The target is the plasmid stabilization system protein ParE from Prosthecobacter, or possibly one domain of it.

Target sequence: MGAQVLILPLALADLEEAAEFYDEQEPGLGIEVYAFLKQCLLSLRQTAGLHRQKRGIYRYVVLGRFPYYSVYYRLEAGIALIAAVIDNRRDPQFNEDLLKSRF

Starting binder, an 84-residue minibinder: MKIKLSNKKKILIQKAVETGAILFFKYKSMGIPEDMAFKLSLRAAKKKFKKLDDDDDDDDDDDEVEEIIAERLAATLKFYDDIN

The site centers on the target's first strand and the start of the following helix, from Gln4 to Glu16. A helix carrying Lys38, Leu41, Leu42 and Arg45 lies on one side, and strands carrying Arg74, Ile79 and Leu81 on the other. The binder meets this surface with its first and third helices.

All structures and outcomes here come from computation, and none from experiment. Each mutant is made from the best design so far, called the parent, and compared with it. Edits are always to the binder.

Problem: How does Gln14→Asn + Val17→Ala + Thr76→Glu fare? In the first helix, Gln14 touches target Leu8, Pro9 and Leu10 and hydrogen-bonds to the backbone of target Leu10 and Ala83, while Val17 rests on target Pro9. Thr76, in the third helix, grazes target residues 6 to 9.

Solution: The mutant ranks lower and has no reliable pose. Asparagine may fall short of the backbone, or glutamate may bring charge too near a nonpolar strand, but the edits cannot be separated.

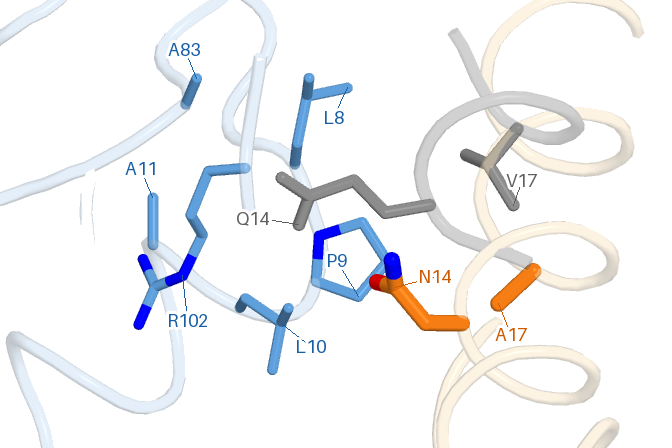
Gln14→Asn + Val17→Ala near target Leu8, Pro9 and Leu10, with old side chains gray, new ones orange and target residues blue. These views use one predicted model apiece and draw its polar contacts as dashes; only those that persist from model to model count as bonds in the text.

Problem: What comes of Lys15→Arg + Thr76→Phe? Lys15, in the first helix, brushes target Ser101, Arg102 and Phe103, and Thr76 lies lightly against the first strand.

Solution: The calculation disfavors the pair and cannot place the binder with confidence. Arginine keeps the charge, so crowding by the phenyl ring is the likelier cause, though unproven.

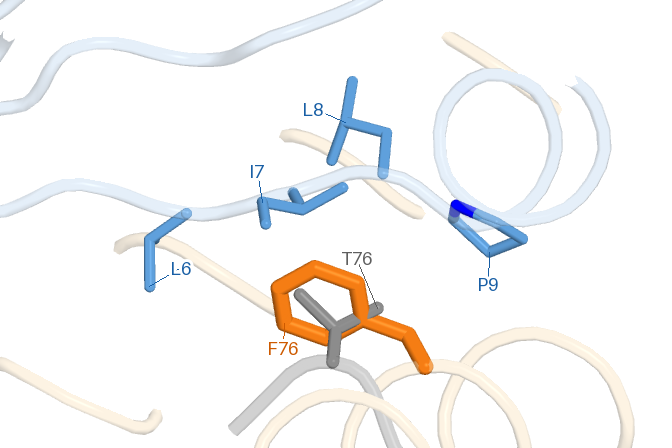
Thr76→Phe beside target Leu6, Ile7, Leu8 and Pro9.

Problem: And Glu18→Asp + Ile22→Gln, both in the first helix? Glu18 lies against target Leu8 and Leu81 and forms a salt bridge with target Arg74. Ile22 also touches target Leu81.

Solution: This mutant ranks lower, with an uncertain pose. Aspartate has less reach and glutamine puts a polar group against a leucine, so either could be responsible.

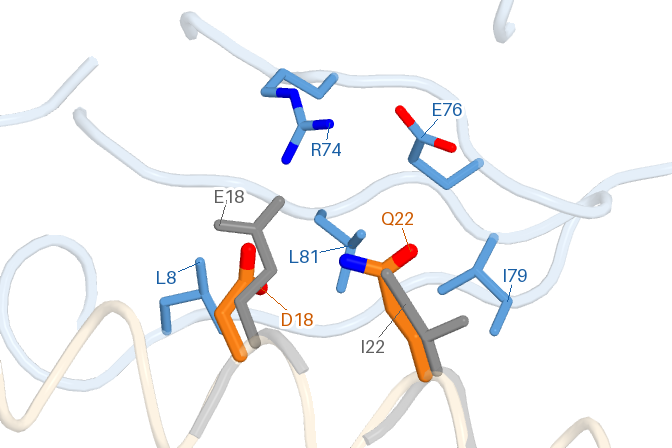
Glu18→Asp + Ile22→Gln laid onto the parent's pose, near target Leu8, Arg74 and Leu81.

Problem: What does Ile83→Ala do? Ile83 ends the third helix and leans on target Val5.

Solution: It ranks higher and becomes the parent. Ala83 touches target Leu42, and its backbone hydrogen-bonds to target Arg45. A small, helix-friendly side chain probably lets this end settle against the target's helix.

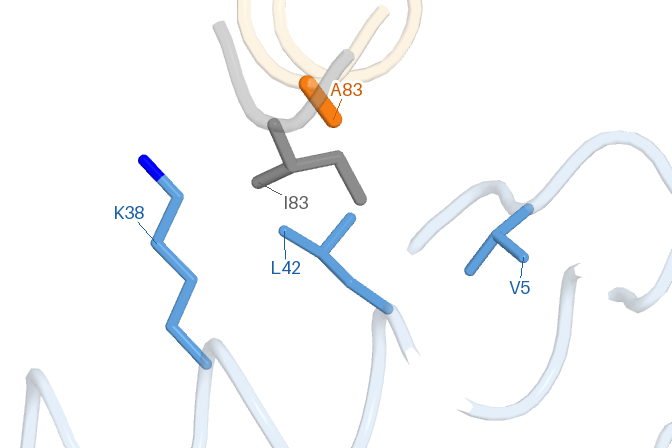
Ile83→Ala with target Val5, Lys38 and Leu42.

Problem: How does Thr76→Val + Asp82→Glu compare? In this parent, Thr76 touches target Leu6 and hydrogen-bonds to the backbone of target Ile7. Asp82, further along the third helix, has no consistent partner.

Solution: The pair is disfavored, and no dependable pose emerges. Valine has threonine's shape without its hydroxyl, so the missing hydrogen bond is a plausible cause.

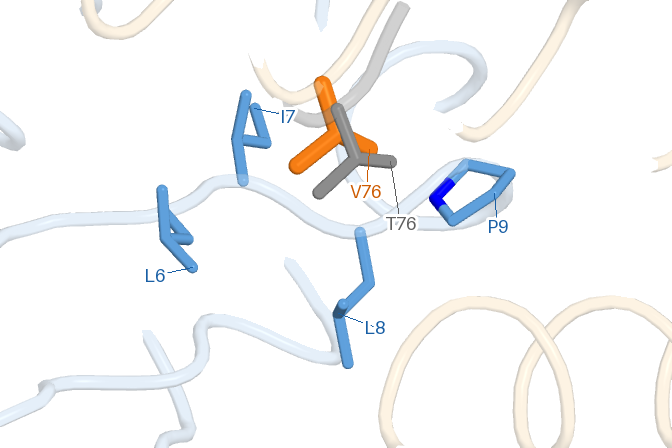
Thr76→Val against target Leu6, Ile7, Leu8 and Pro9.

Problem: What about Ala21→Thr + Ala75→Lys + Asp82→Glu? Ala21, in the first helix, only skims target Leu6, Ile79 and Leu81. The two third-helix residues make no lasting target contact.

Solution: The mutant ranks far lower and lacks a reliable pose. Of the edited sites, Ala21 most clearly faces the target, and a branched, polar threonine may fit badly there.

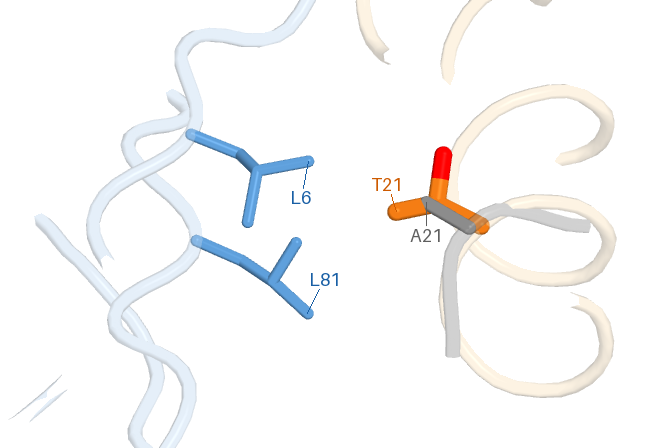
Ala21→Thr near target Leu6 and Leu81.

Problem: What happens with Thr76→Val alone? The threonine still touches target Leu6 and bonds to the backbone of target Ile7.

Solution: It ranks lower, again without a trustworthy pose. This edit is enough to hurt, which suggests that the hydroxyl helps position this parent on the strand.

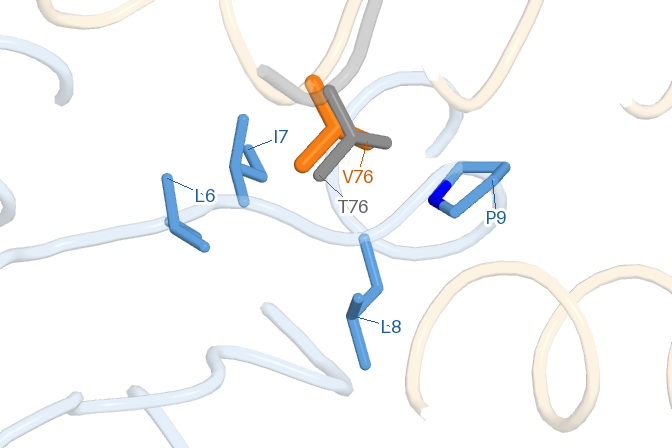
Thr76→Val on its own, facing target Leu6, Ile7, Leu8 and Pro9.

Problem: Where does Ile22→Leu + Phe25→Val land? In the first helix, Ile22 touches target Glu76 and Leu81, and Phe25 covers target Gln4, Leu6 and Ile79.

Solution: The calculation favors it, making it the parent. Leu22 meets target Ile79 and Leu81, while Val25 keeps only Ile79. Binder Ile11, Ala21 and Phe79 gain contact with target Arg102, Leu6 and Leu41, respectively. Some contacts go, including Gln14's bond to target Ala83. The helix may sit better with less bulk, though neither edit can be credited alone.

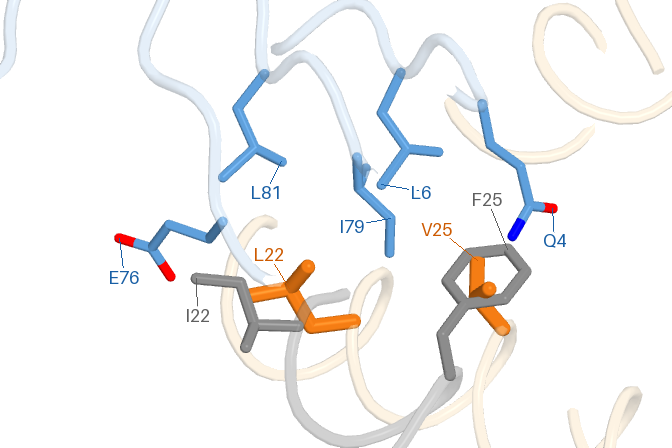
Ile22→Leu + Phe25→Val over target Gln4, Leu6, Ile79 and Leu81.

Problem: How does Glu18→His + Phe79→Met do? Glu18 touches target Leu8 and pairs with target Arg74, though the like-charged target Glu76 is close. Phe79, in the third helix, nestles among target Ile7, Lys38, Leu41 and Leu42.

Solution: It ranks far lower. His18 touches target Leu8 and Leu81 but makes no salt bridge, and Met79 reaches only target Leu12. Binder Asp82 also loses a salt bridge to target Lys38. Removing the acid and removing the ring could both contribute.

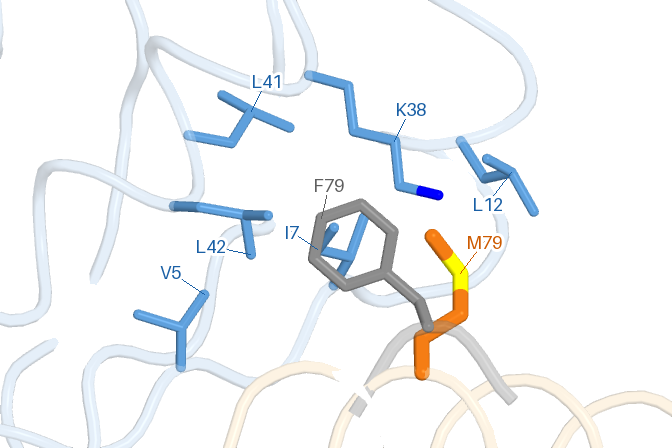
Phe79→Met among target Ile7, Leu12, Lys38, Leu41 and Leu42.

Problem: What of Gln14→Phe + Phe79→Tyr? Gln14 lies along target Leu8 to Leu10 and bonds to the backbone of Leu10. Phe79 sits between the target's first strand and its Lys38 helix.

Solution: The pair is strongly disfavored, and the pose is unresolved. Position 14 can no longer make its side-chain hydrogen bond, and position 79 may force a hydroxyl into nonpolar surroundings. Their shares are unknown.

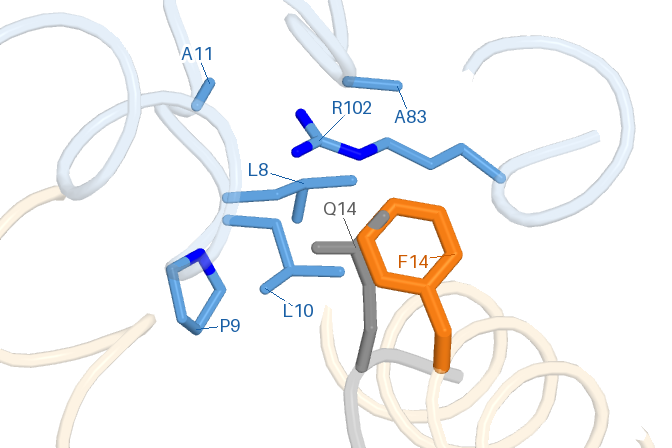
Gln14→Phe beside target Leu8, Pro9 and Leu10.

Problem: What is the effect of Leu22→Met? Leu22 rests on target Ile79 and Leu81.

Solution: The ranking is about level, and the parent stays. Met22 keeps those contacts and adds target Glu76. This patch seems to accept either hydrophobic side chain.

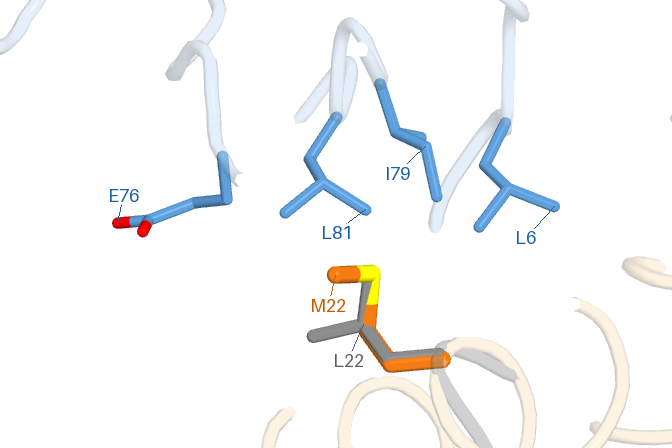
Leu22→Met with target Glu76, Ile79 and Leu81.

Problem: How does Val17→Ala fare by itself? Val17 sits against target Pro9.

Solution: This mutant ranks higher and is carried forward. Ala17 still touches target Pro9, now joined by binder Glu18 and Thr76, and binder Arg72 forms a salt bridge with target Glu16. Ile11 leaves the target's tail, and Gln14 leaves target Leu8. The smaller side chain probably lets both helices close around the proline. Its earlier poor showing may reflect the accompanying edits or the different parent.

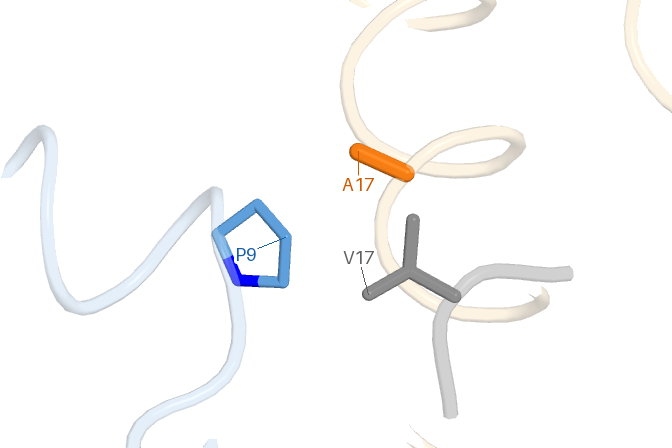
Val17→Ala against target Pro9.

Problem: What does Gln14→Tyr + Thr76→Val give? Gln14 now touches target Pro9 and Leu10 without a hydrogen bond. Thr76 touches target Pro9 and bonds to the backbone of target Ile7.

Solution: It ranks about the same and is not kept. Tyr14 extends its contact to target Ala13, while Val76 keeps Pro9 but loses the bond. A gain may offset a loss, or this parent may depend less on the hydroxyl.

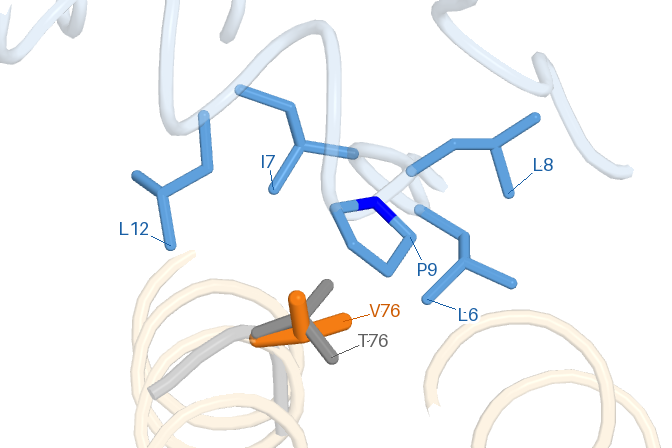
Thr76→Val near target Ile7, Pro9 and Leu12.

Problem: And Ala21→Thr + Arg72→Glu? Ala21 just reaches target Leu6, and Arg72, in the third helix, pairs with target Glu16.

Solution: The mutant falls far below the parent and has no credible pose. Reversing the charge likely turns attraction into repulsion. Thr21 is also suspect, since both mutants carrying it rank far lower.

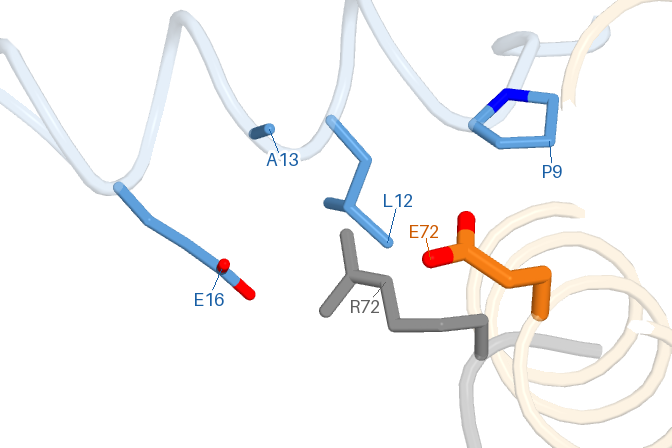
Arg72→Glu near target Pro9, Leu12, Ala13 and Glu16.

Problem: What follows from Glu18→Lys? In this parent, Glu18 lies against target Leu8 and Pro9, with no salt bridge.

Solution: The calculation strongly disfavors it and finds no convincing placement. The parent's contacts do not fully explain this, but target Arg74, the glutamate's earlier partner, may repel a lysine.

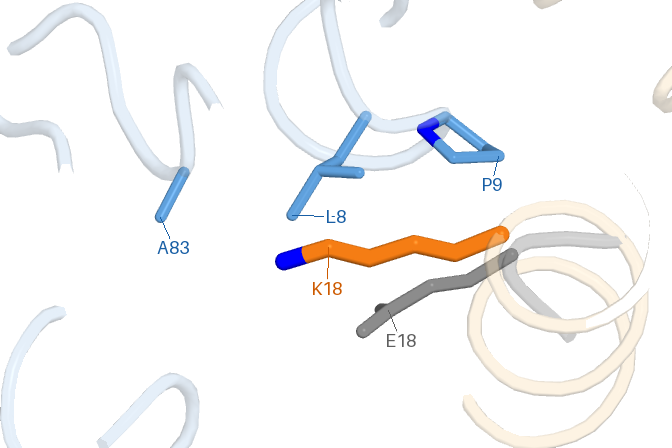
Glu18→Lys laid onto the parent's pose, near target Leu8 and Pro9.

Problem: How does Thr76→Val + Phe79→Leu compare? Thr76 touches target Pro9 and bonds to the backbone of target Ile7. Phe79 contacts target Ile7, Lys38 and Leu41.

Solution: It ranks lower. Val76 keeps only target Pro9, and Leu79 touches target Leu12 and Lys38, giving up Ile7 and Leu41. Like methionine, leucine seems to fill this space less well than the ring, though the lost hydroxyl may contribute.

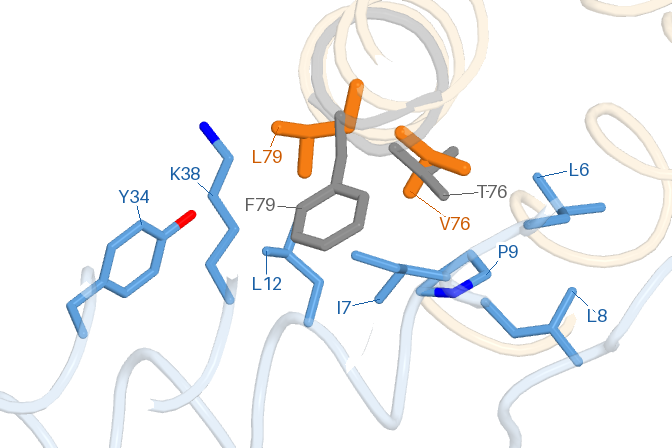
Thr76→Val + Phe79→Leu with target Ile7, Pro9, Leu12 and Lys38.

Problem: What comes of Gln14→Tyr + Ala75→Lys + Asp82→Glu? Gln14 touches target Pro9 and Leu10, Ala75 grazes target Leu12, and Asp82 pairs with target Lys38.

Solution: The mutant is favored and replaces the parent. Tyr14 spans target Pro9, Leu10 and Ala13, Lys75 forms a salt bridge with target Glu16, and Glu82 keeps the bridge to target Lys38. Thr76 loses its backbone hydrogen bond. Broader packing and the added charge pair plausibly outweigh that loss, but no edit is isolated. The result also casts more suspicion on Thr21, which accompanied Lys75 and Glu82 earlier.

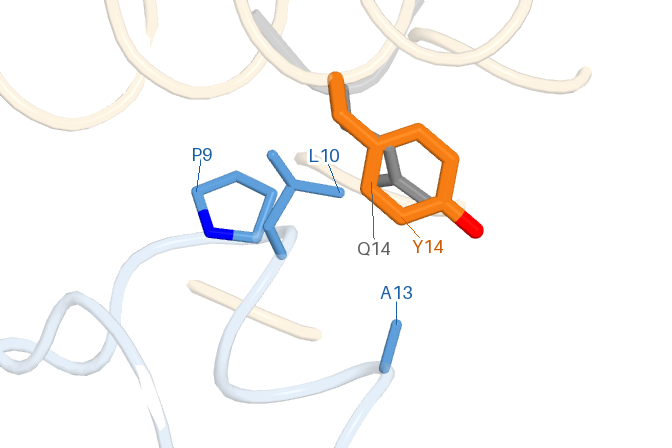
Gln14→Tyr over target Pro9, Leu10 and Ala13.

That mutant is the best overall, ranking far higher than the start, with a confidently predicted interface. It carries Gln14→Tyr + Val17→Ala + Ile22→Leu + Phe25→Val + Ala75→Lys + Asp82→Glu + Ile83→Ala.

Final binder: MKIKLSNKKKILIYKAAETGALLFVKYKSMGIPEDMAFKLSLRAAKKKFKKLDDDDDDDDDDDEVEEIIAERLAKTLKFYDEAN

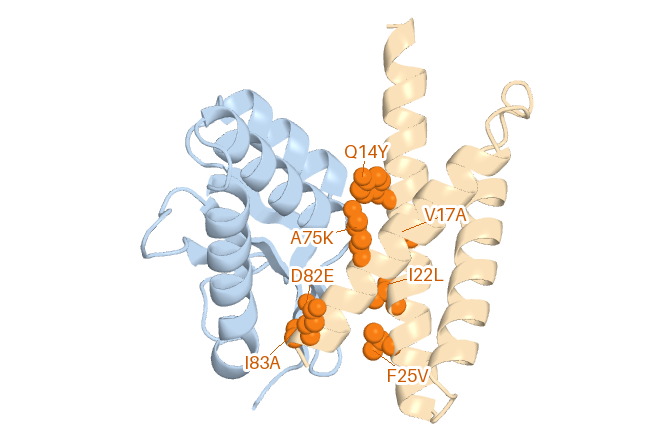
The final complex, with the target pale blue, the binder pale orange and side chains that differ from the start as orange spheres.

The predictions favor a binder that fits closely around target Pro9, using a small Ala17, Glu18, Thr76 and a broad Tyr14. They favor leucine or methionine at binder position 22 against target Leu81, and phenylalanine at 79 between target Ile7 and Lys38. At the binder's end, a small Ala83 accompanies a backbone bond to target Arg45. Tyr80 and Asn84, never varied, hydrogen-bond to target Gln4 and the backbone of target Val5.

Around this core, the favored design matches charges, with Arg72 and Lys75 facing target Glu16 and Glu82 facing target Lys38. The clearest edits to avoid are lysine at binder position 18 and valine at 76, the latter tested alone only in an earlier parent. On evidence from combined edits, the predictions also argue against threonine at 21, an acid at 72 and replacing Phe79.